# Shaping an antibody against the methyltransferase RsmD

The starting design is an antibody Fv that sits on the arginine-rich N-terminal loop and neighbouring helices of RsmD, the 16S rRNA (guanine(966)-N(2))-methyltransferase of an Acidobacteriaceae bacterium.

Target: MRVIAGRFRSRKLKSVPGVSVRPTPDRLREALFNVIAPRIAGTVFLDAYAGSGAVGIEALSRGARHVILVESNPNALAIIRDNLESLGITDEATLIPGSALSALQNYGADIAFLDPPYEQTNEYAAALLALSRTQCRLAIAQHASRAPLEEHYATLRRTRILRQGDNSLSFYQPDSAGE

Starting design: VH: EVQLQESGPSLVKPSQTLSLTCSVTGDSIDDMALSWIRKFPGNKLEYMGYIDDDGDSLYHPSLKSRISITRDTSKNQHYLQLSSVTTEDTATYYCANDEGDYWGEGTLVTVSA VL: DIVLTQSPATLSVTPGDSVSLSCRASQSVLKALHWYQQKSHESPRLLIKYASESASGIPSRFSGSGSGTDFTLSINSVETEDFGMYFCQQVRSSSATFGGGTKLEIK

Numbering runs sequentially along each chain. Heavy-chain Asp31, Asp53, Asp98 and Glu99 form salt bridges with a cluster of target Arg2, Arg9 and Lys12, while heavy-chain Tyr50 and Leu58 meet the helix bearing target Asp26 and Glu30. The light chain reaches target Gly6, Arg7, Glu30 and Arg62. All structures and outcomes here are computed predictions, untested by experiment.

## Trial 1

Q: Would heavy-chain aspartate 53 to arginine be a gain or a loss for binding?

A: A large predicted loss. Asp53 forms salt bridges with target Arg2 and Lys12, whereas the variant cannot be placed reliably. Those positive neighbours probably repel arginine.

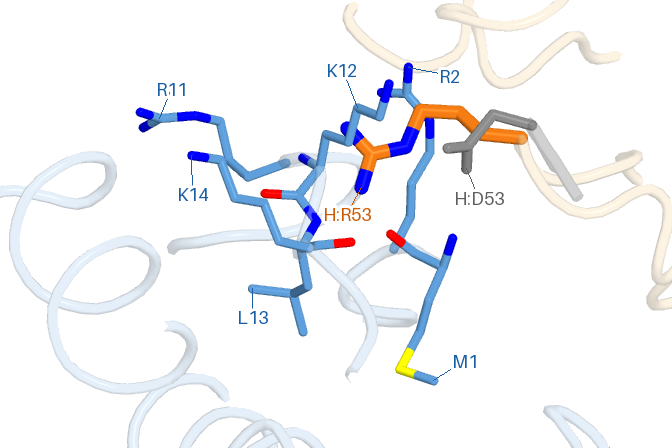
Heavy-chain aspartate 53 (gray) to arginine (orange), overlaid on the parent's pose, with target residues including Arg2 and Lys12 in blue. The close-ups each come from a single predicted structure, whose polar contacts are dashed; the text counts only contacts that most of the models share.

## Trial 2

Q: Does heavy-chain aspartate 31 to serine give the target a stronger partner than the parent, the best design so far?

A: No, an equivalent one is predicted, so the parent stays. Serine keeps the backbone hydrogen bond to target Arg2 but gives up the salt bridge to Lys12, which seems dispensable.

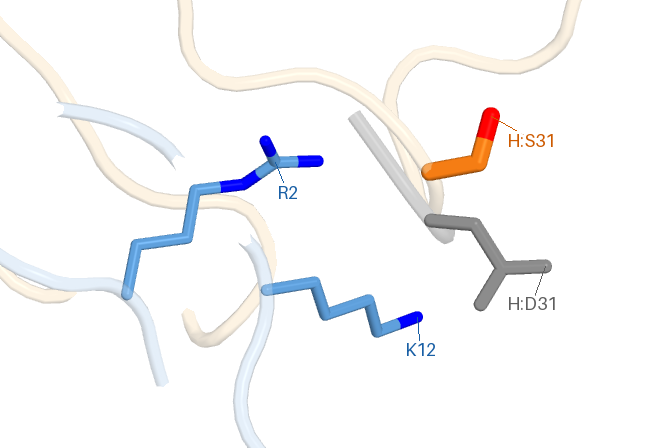
Heavy-chain aspartate 31 to serine, beside target Arg2 and Lys12.

## Trial 3

Q: Suppose someone changes heavy-chain aspartate 52 to lysine. Is that an upgrade?

A: No, a steep predicted downgrade. Lysine turns a like-charge pairing with target Asp26 into a salt bridge, but approaches positive target Arg29. Heavy-chain Asp53 also loses its hydrogen bond to target Met1 and its packing against Arg2. These costs may outweigh the new bridge.

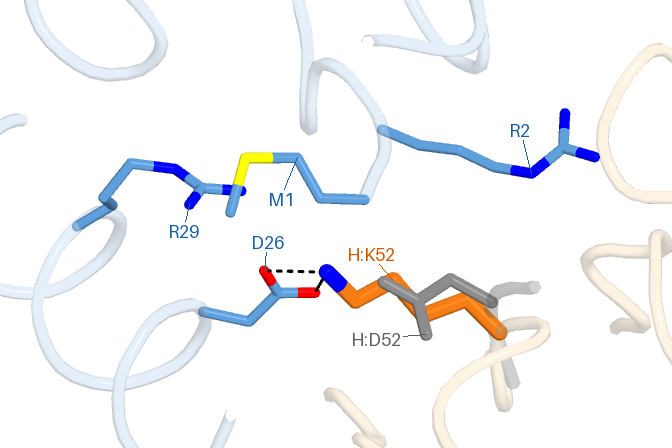
Heavy-chain aspartate 52 to lysine, among target Arg2, Asp26 and Arg29.

## Trial 4

Q: How does binding compare with the parent after heavy-chain aspartate 52 to serine plus light-chain alanine 96 to leucine?

A: It is predicted to be weaker. Serine removes the negative charge beside target Asp26, and leucine rests against target Arg9. Both look helpful, so the contacts explain little, although heavy-chain Asp53 again loses its bond to target Met1.

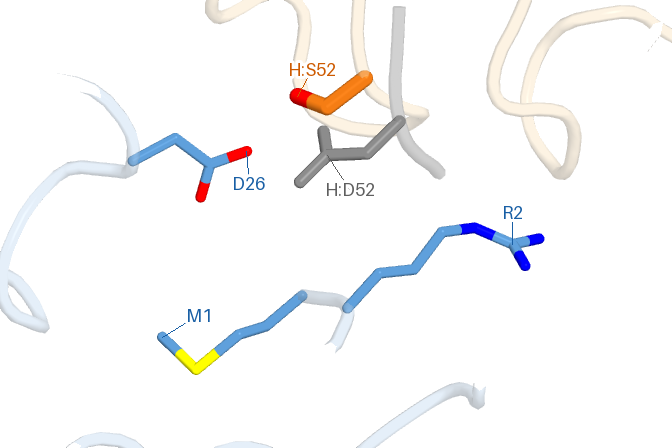
Heavy-chain aspartate 52 to serine, near target Arg2 and Asp26.

## Trial 5

Q: Would heavy-chain tyrosine 50 to leucine with light-chain leucine 30 to isoleucine be a gain or a loss?

A: A predicted loss. Leucine cannot replace tyrosine's hydrogen bond to target Asp26, while either light-chain residue only grazes target Arg62 and Gly63. The missing bond is a plausible cause, though neither substitution is tested alone.

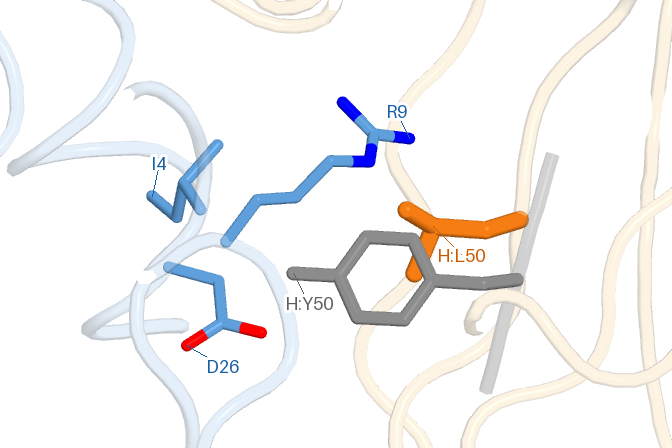
Heavy-chain tyrosine 50 to leucine, with target Ile4, Arg9 and Asp26.

## Trial 6

Q: Does heavy-chain leucine 58 to glutamate make a stronger partner?

A: No, a far weaker one is expected. Leucine nestles against target Ile4, Arg27 and Glu30, and the variant has no dependable binding arrangement. Glutamate likely sacrifices nonpolar packing while bringing negative charge toward Glu30.

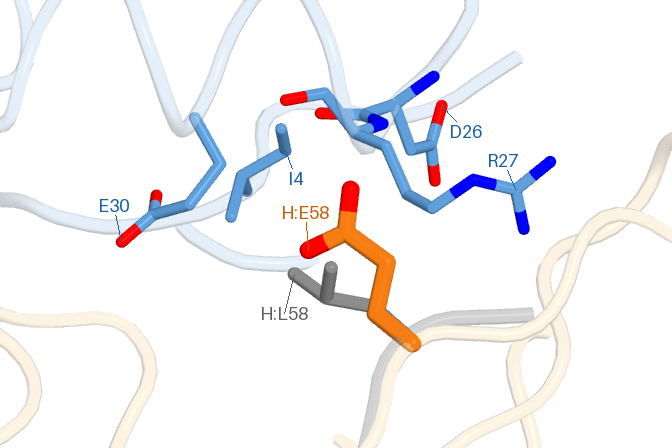
Heavy-chain leucine 58 to glutamate, overlaid on the parent's pose beside target Ile4, Arg27 and Glu30.

## Trial 7

Q: Is heavy-chain alanine 33 to tyrosine an upgrade?

A: No, a major computed downgrade. Alanine lies against target Arg2. Tyrosine adds hydrogen bonds to that residue's backbone and to target Asp26, but heavy-chain Asp31 and Asp53 lose contacts, suggesting that the ring crowds its neighbours.

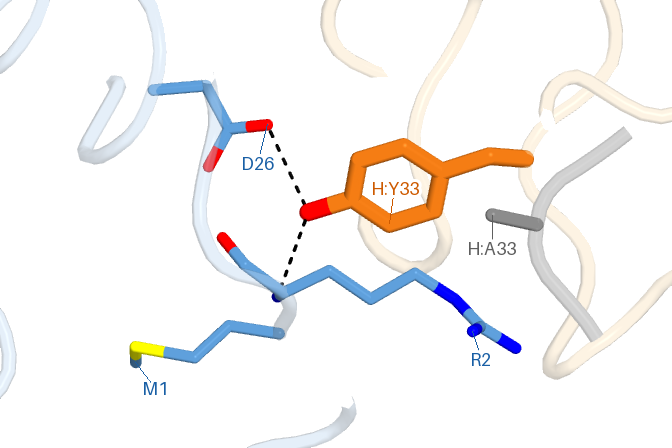
Heavy-chain alanine 33 to tyrosine, near target Arg2 and Asp26.

## Trial 8

Q: How does a variant with light-chain alanine 32 to asparagine and serine 93 to threonine bind?

A: It is predicted to bind more tightly and becomes the parent. Asparagine stays against target Gly6, and its amide adds a hydrogen bond to the Arg7 backbone. Threonine, like serine, only brushes target Ala5. The new bond may help, but the credit belongs to the pair.

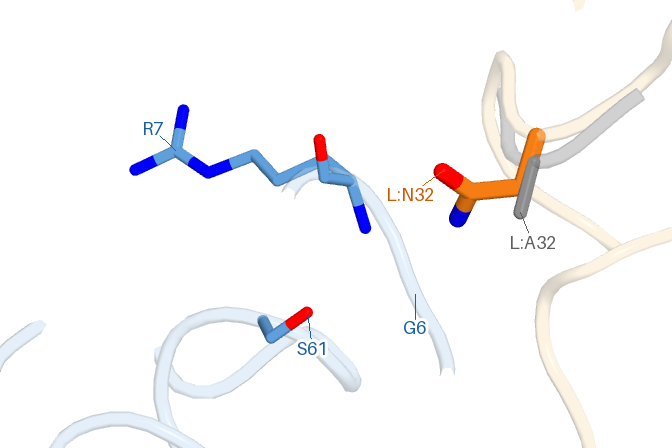
Light-chain alanine 32 to asparagine, beside target Gly6 and Arg7.

## Trial 9

Q: Would light-chain valine 91 to methionine be a gain or a loss?

A: A predicted loss. Both residues bond backbone to backbone with target Gly6 and lean on Arg9. However, heavy-chain Asp98 loses a backbone hydrogen bond to that arginine while heavy-chain Tyr47 gains a bond to it. The longer methionine may shift it unfavorably.

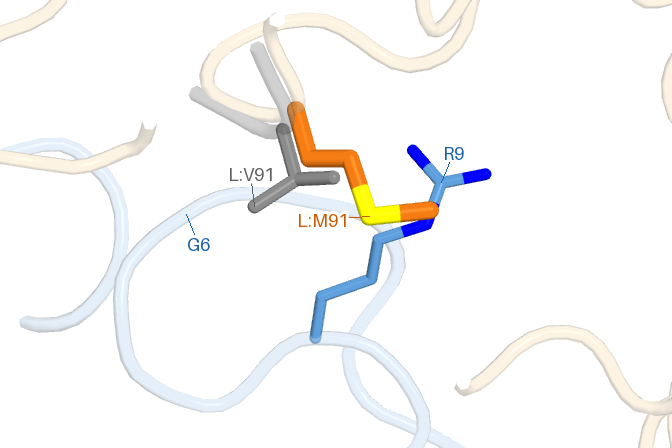
Light-chain valine 91 to methionine, with target Gly6 and Arg9.

## Trial 10

Q: Does heavy-chain aspartate 53 to tyrosine give the target a stronger partner?

A: Yes, a stronger one is predicted, and it becomes the parent. Tyrosine gives up the salt bridges to target Arg2 and Lys12, packs against both and hydrogen-bonds to the Ser10 backbone. Their long side chains apparently suit a neutral ring better than an acid, without the repulsion that arginine would face.

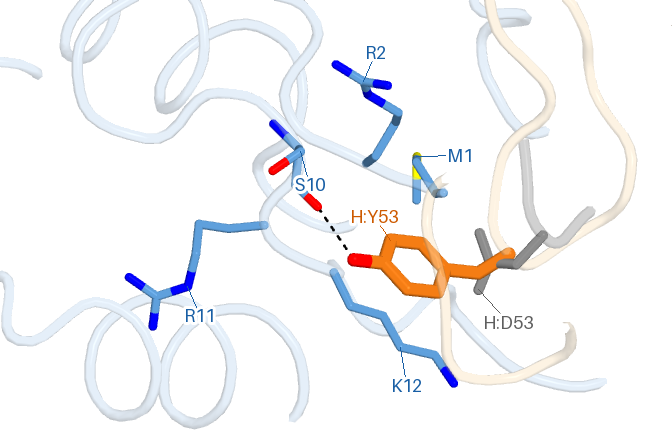
Heavy-chain aspartate 53 to tyrosine, among target Arg2, Ser10 and Lys12.

## Trial 11

Q: Suppose heavy-chain tyrosine 50 to valine accompanies light-chain serine 94 to arginine. Is that an upgrade?

A: No, a severe predicted downgrade. In the parent, Tyr50 lies against target Arg2 and bonds to Asp26, while Ser94 bonds to target Glu30. Valine may be too short or arginine too bulky, but the variant's placement is too uncertain to tell.

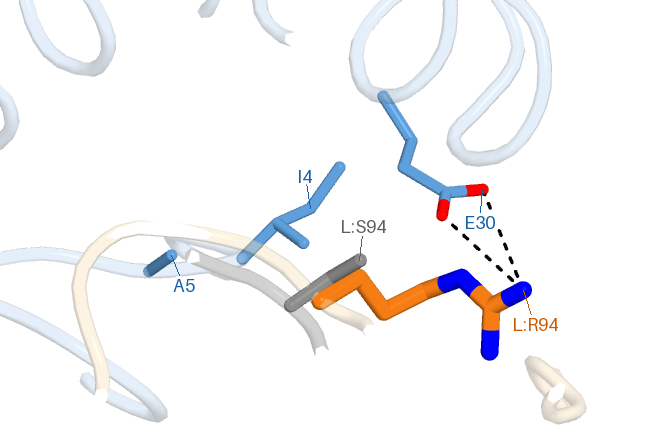
Light-chain serine 94 to arginine, near target Ile4, Ala5 and Glu30.

## Trial 12

Q: How do heavy-chain tyrosine 50 to tryptophan and tyrosine 53 to aspartate together affect binding?

A: The variant is expected to bind more weakly than the parent. Tryptophan covers target Arg2 and Ile4 but lacks the bond to Asp26. Aspartate restores its salt bridges yet undoes trial 10, so tryptophan's own effect is unclear.

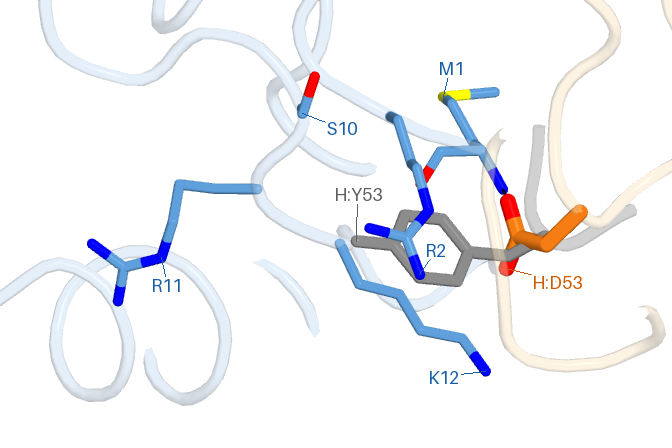
Heavy-chain tyrosine 53 to aspartate, beside target Met1, Arg2 and Lys12.

## Trial 13

Q: Would light-chain arginine 92 to glutamine be a gain or a loss?

A: A predicted gain, carried forward as the parent. Glutamine keeps the hydrogen bond to the backbone of target Arg62 and now also packs against that residue. A neutral amide probably approaches an arginine more easily than another positive charge does.

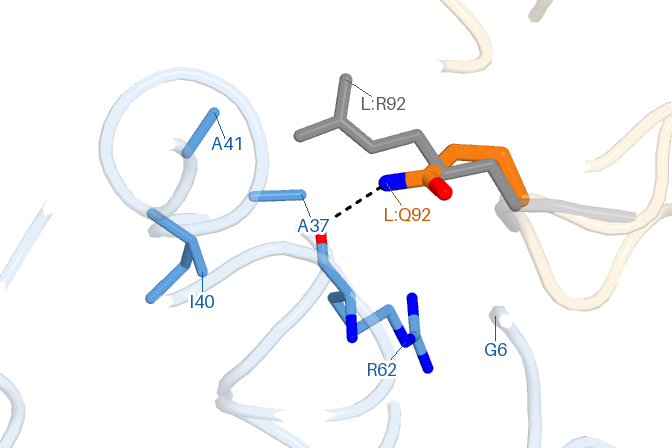
Light-chain arginine 92 to glutamine, with target Gly6, Ala41 and Arg62.

## Trial 14

Q: Does heavy-chain tyrosine 53 to aspartate plus light-chain glutamine 92 to tyrosine make a stronger partner?

A: No, a weaker one is predicted. Light-chain Tyr92 leaves target Arg62 for Gly6 and Arg7, while heavy-chain Asp53 trades packing on target Arg2 and Lys12 for salt bridges. Reversing trial 10 could itself explain the decline.

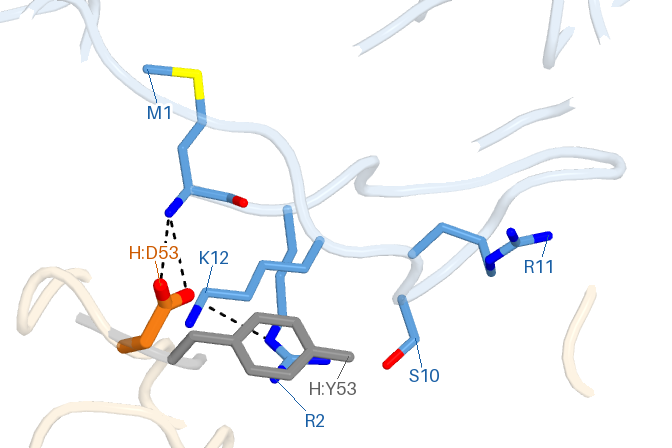
Heavy-chain tyrosine 53 to aspartate, near target Arg2, Ser10 and Lys12.

## Trial 15

Q: Is heavy-chain aspartate 54 to glutamate an upgrade?

A: No, the prediction is more of a wash, and the parent stays. Both acids hydrogen-bond to the backbone of target Met1. The longer glutamate also reaches target Ser15, without evident benefit.

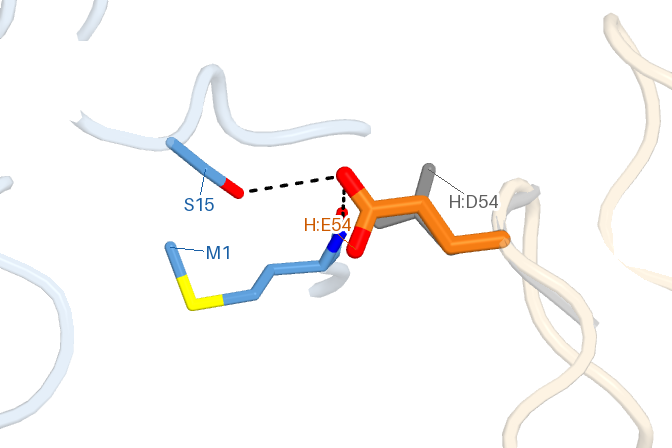
Heavy-chain aspartate 54 to glutamate, with target Met1 and Ser15.

## What the target wants

The best design comes from trial 13 and is predicted to bind far better than the start. It carries heavy-chain Tyr53 and light-chain Asn32, Gln92 and Thr93.

Final design: VH: EVQLQESGPSLVKPSQTLSLTCSVTGDSIDDMALSWIRKFPGNKLEYMGYIDYDGDSLYHPSLKSRISITRDTSKNQHYLQLSSVTTEDTATYYCANDEGDYWGEGTLVTVSA VL: DIVLTQSPATLSVTPGDSVSLSCRASQSVLKNLHWYQQKSHESPRLLIKYASESASGIPSRFSGSGSGTDFTLSINSVETEDFGMYFCQQVQTSSATFGGGTKLEIK

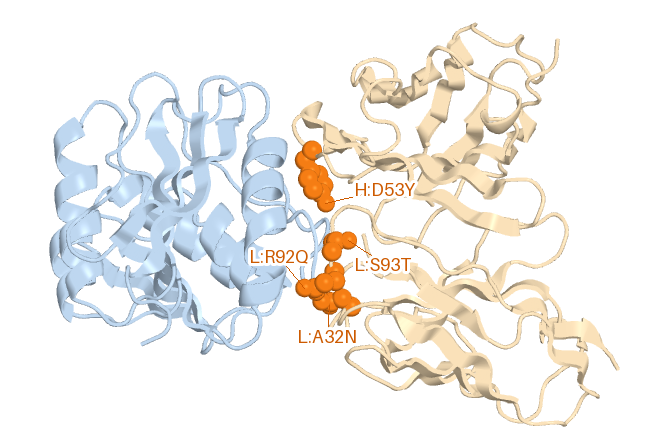
The final complex, with the target pale blue, the binder pale orange and the substituted side chains as orange spheres.

On the heavy chain, the predictions favor aromatic Tyr53 against target Arg2 and Lys12, hydrogen-bonding Tyr50 at target Asp26, and nonpolar Leu58 against target Arg27 and Glu30. Heavy-chain Asp98, never varied, forms salt bridges with target Arg2 and Arg9.

On the light chain, they favor neutral, polar Gln92 at target Arg62, compact Val91 at target Arg9, and Asn32 at target Gly6, tested only together with Thr93. Light-chain Ser94 supplies a hydrogen bond to target Glu30.

They disfavor positive charge at heavy-chain 52 or 53, an acid at heavy-chain 58, and extra bulk at heavy-chain 33 or light-chain 91. Although this surface is rich in positive charge, the predicted gains come from neutral side chains, with added packing or hydrogen bonds to the target's backbone.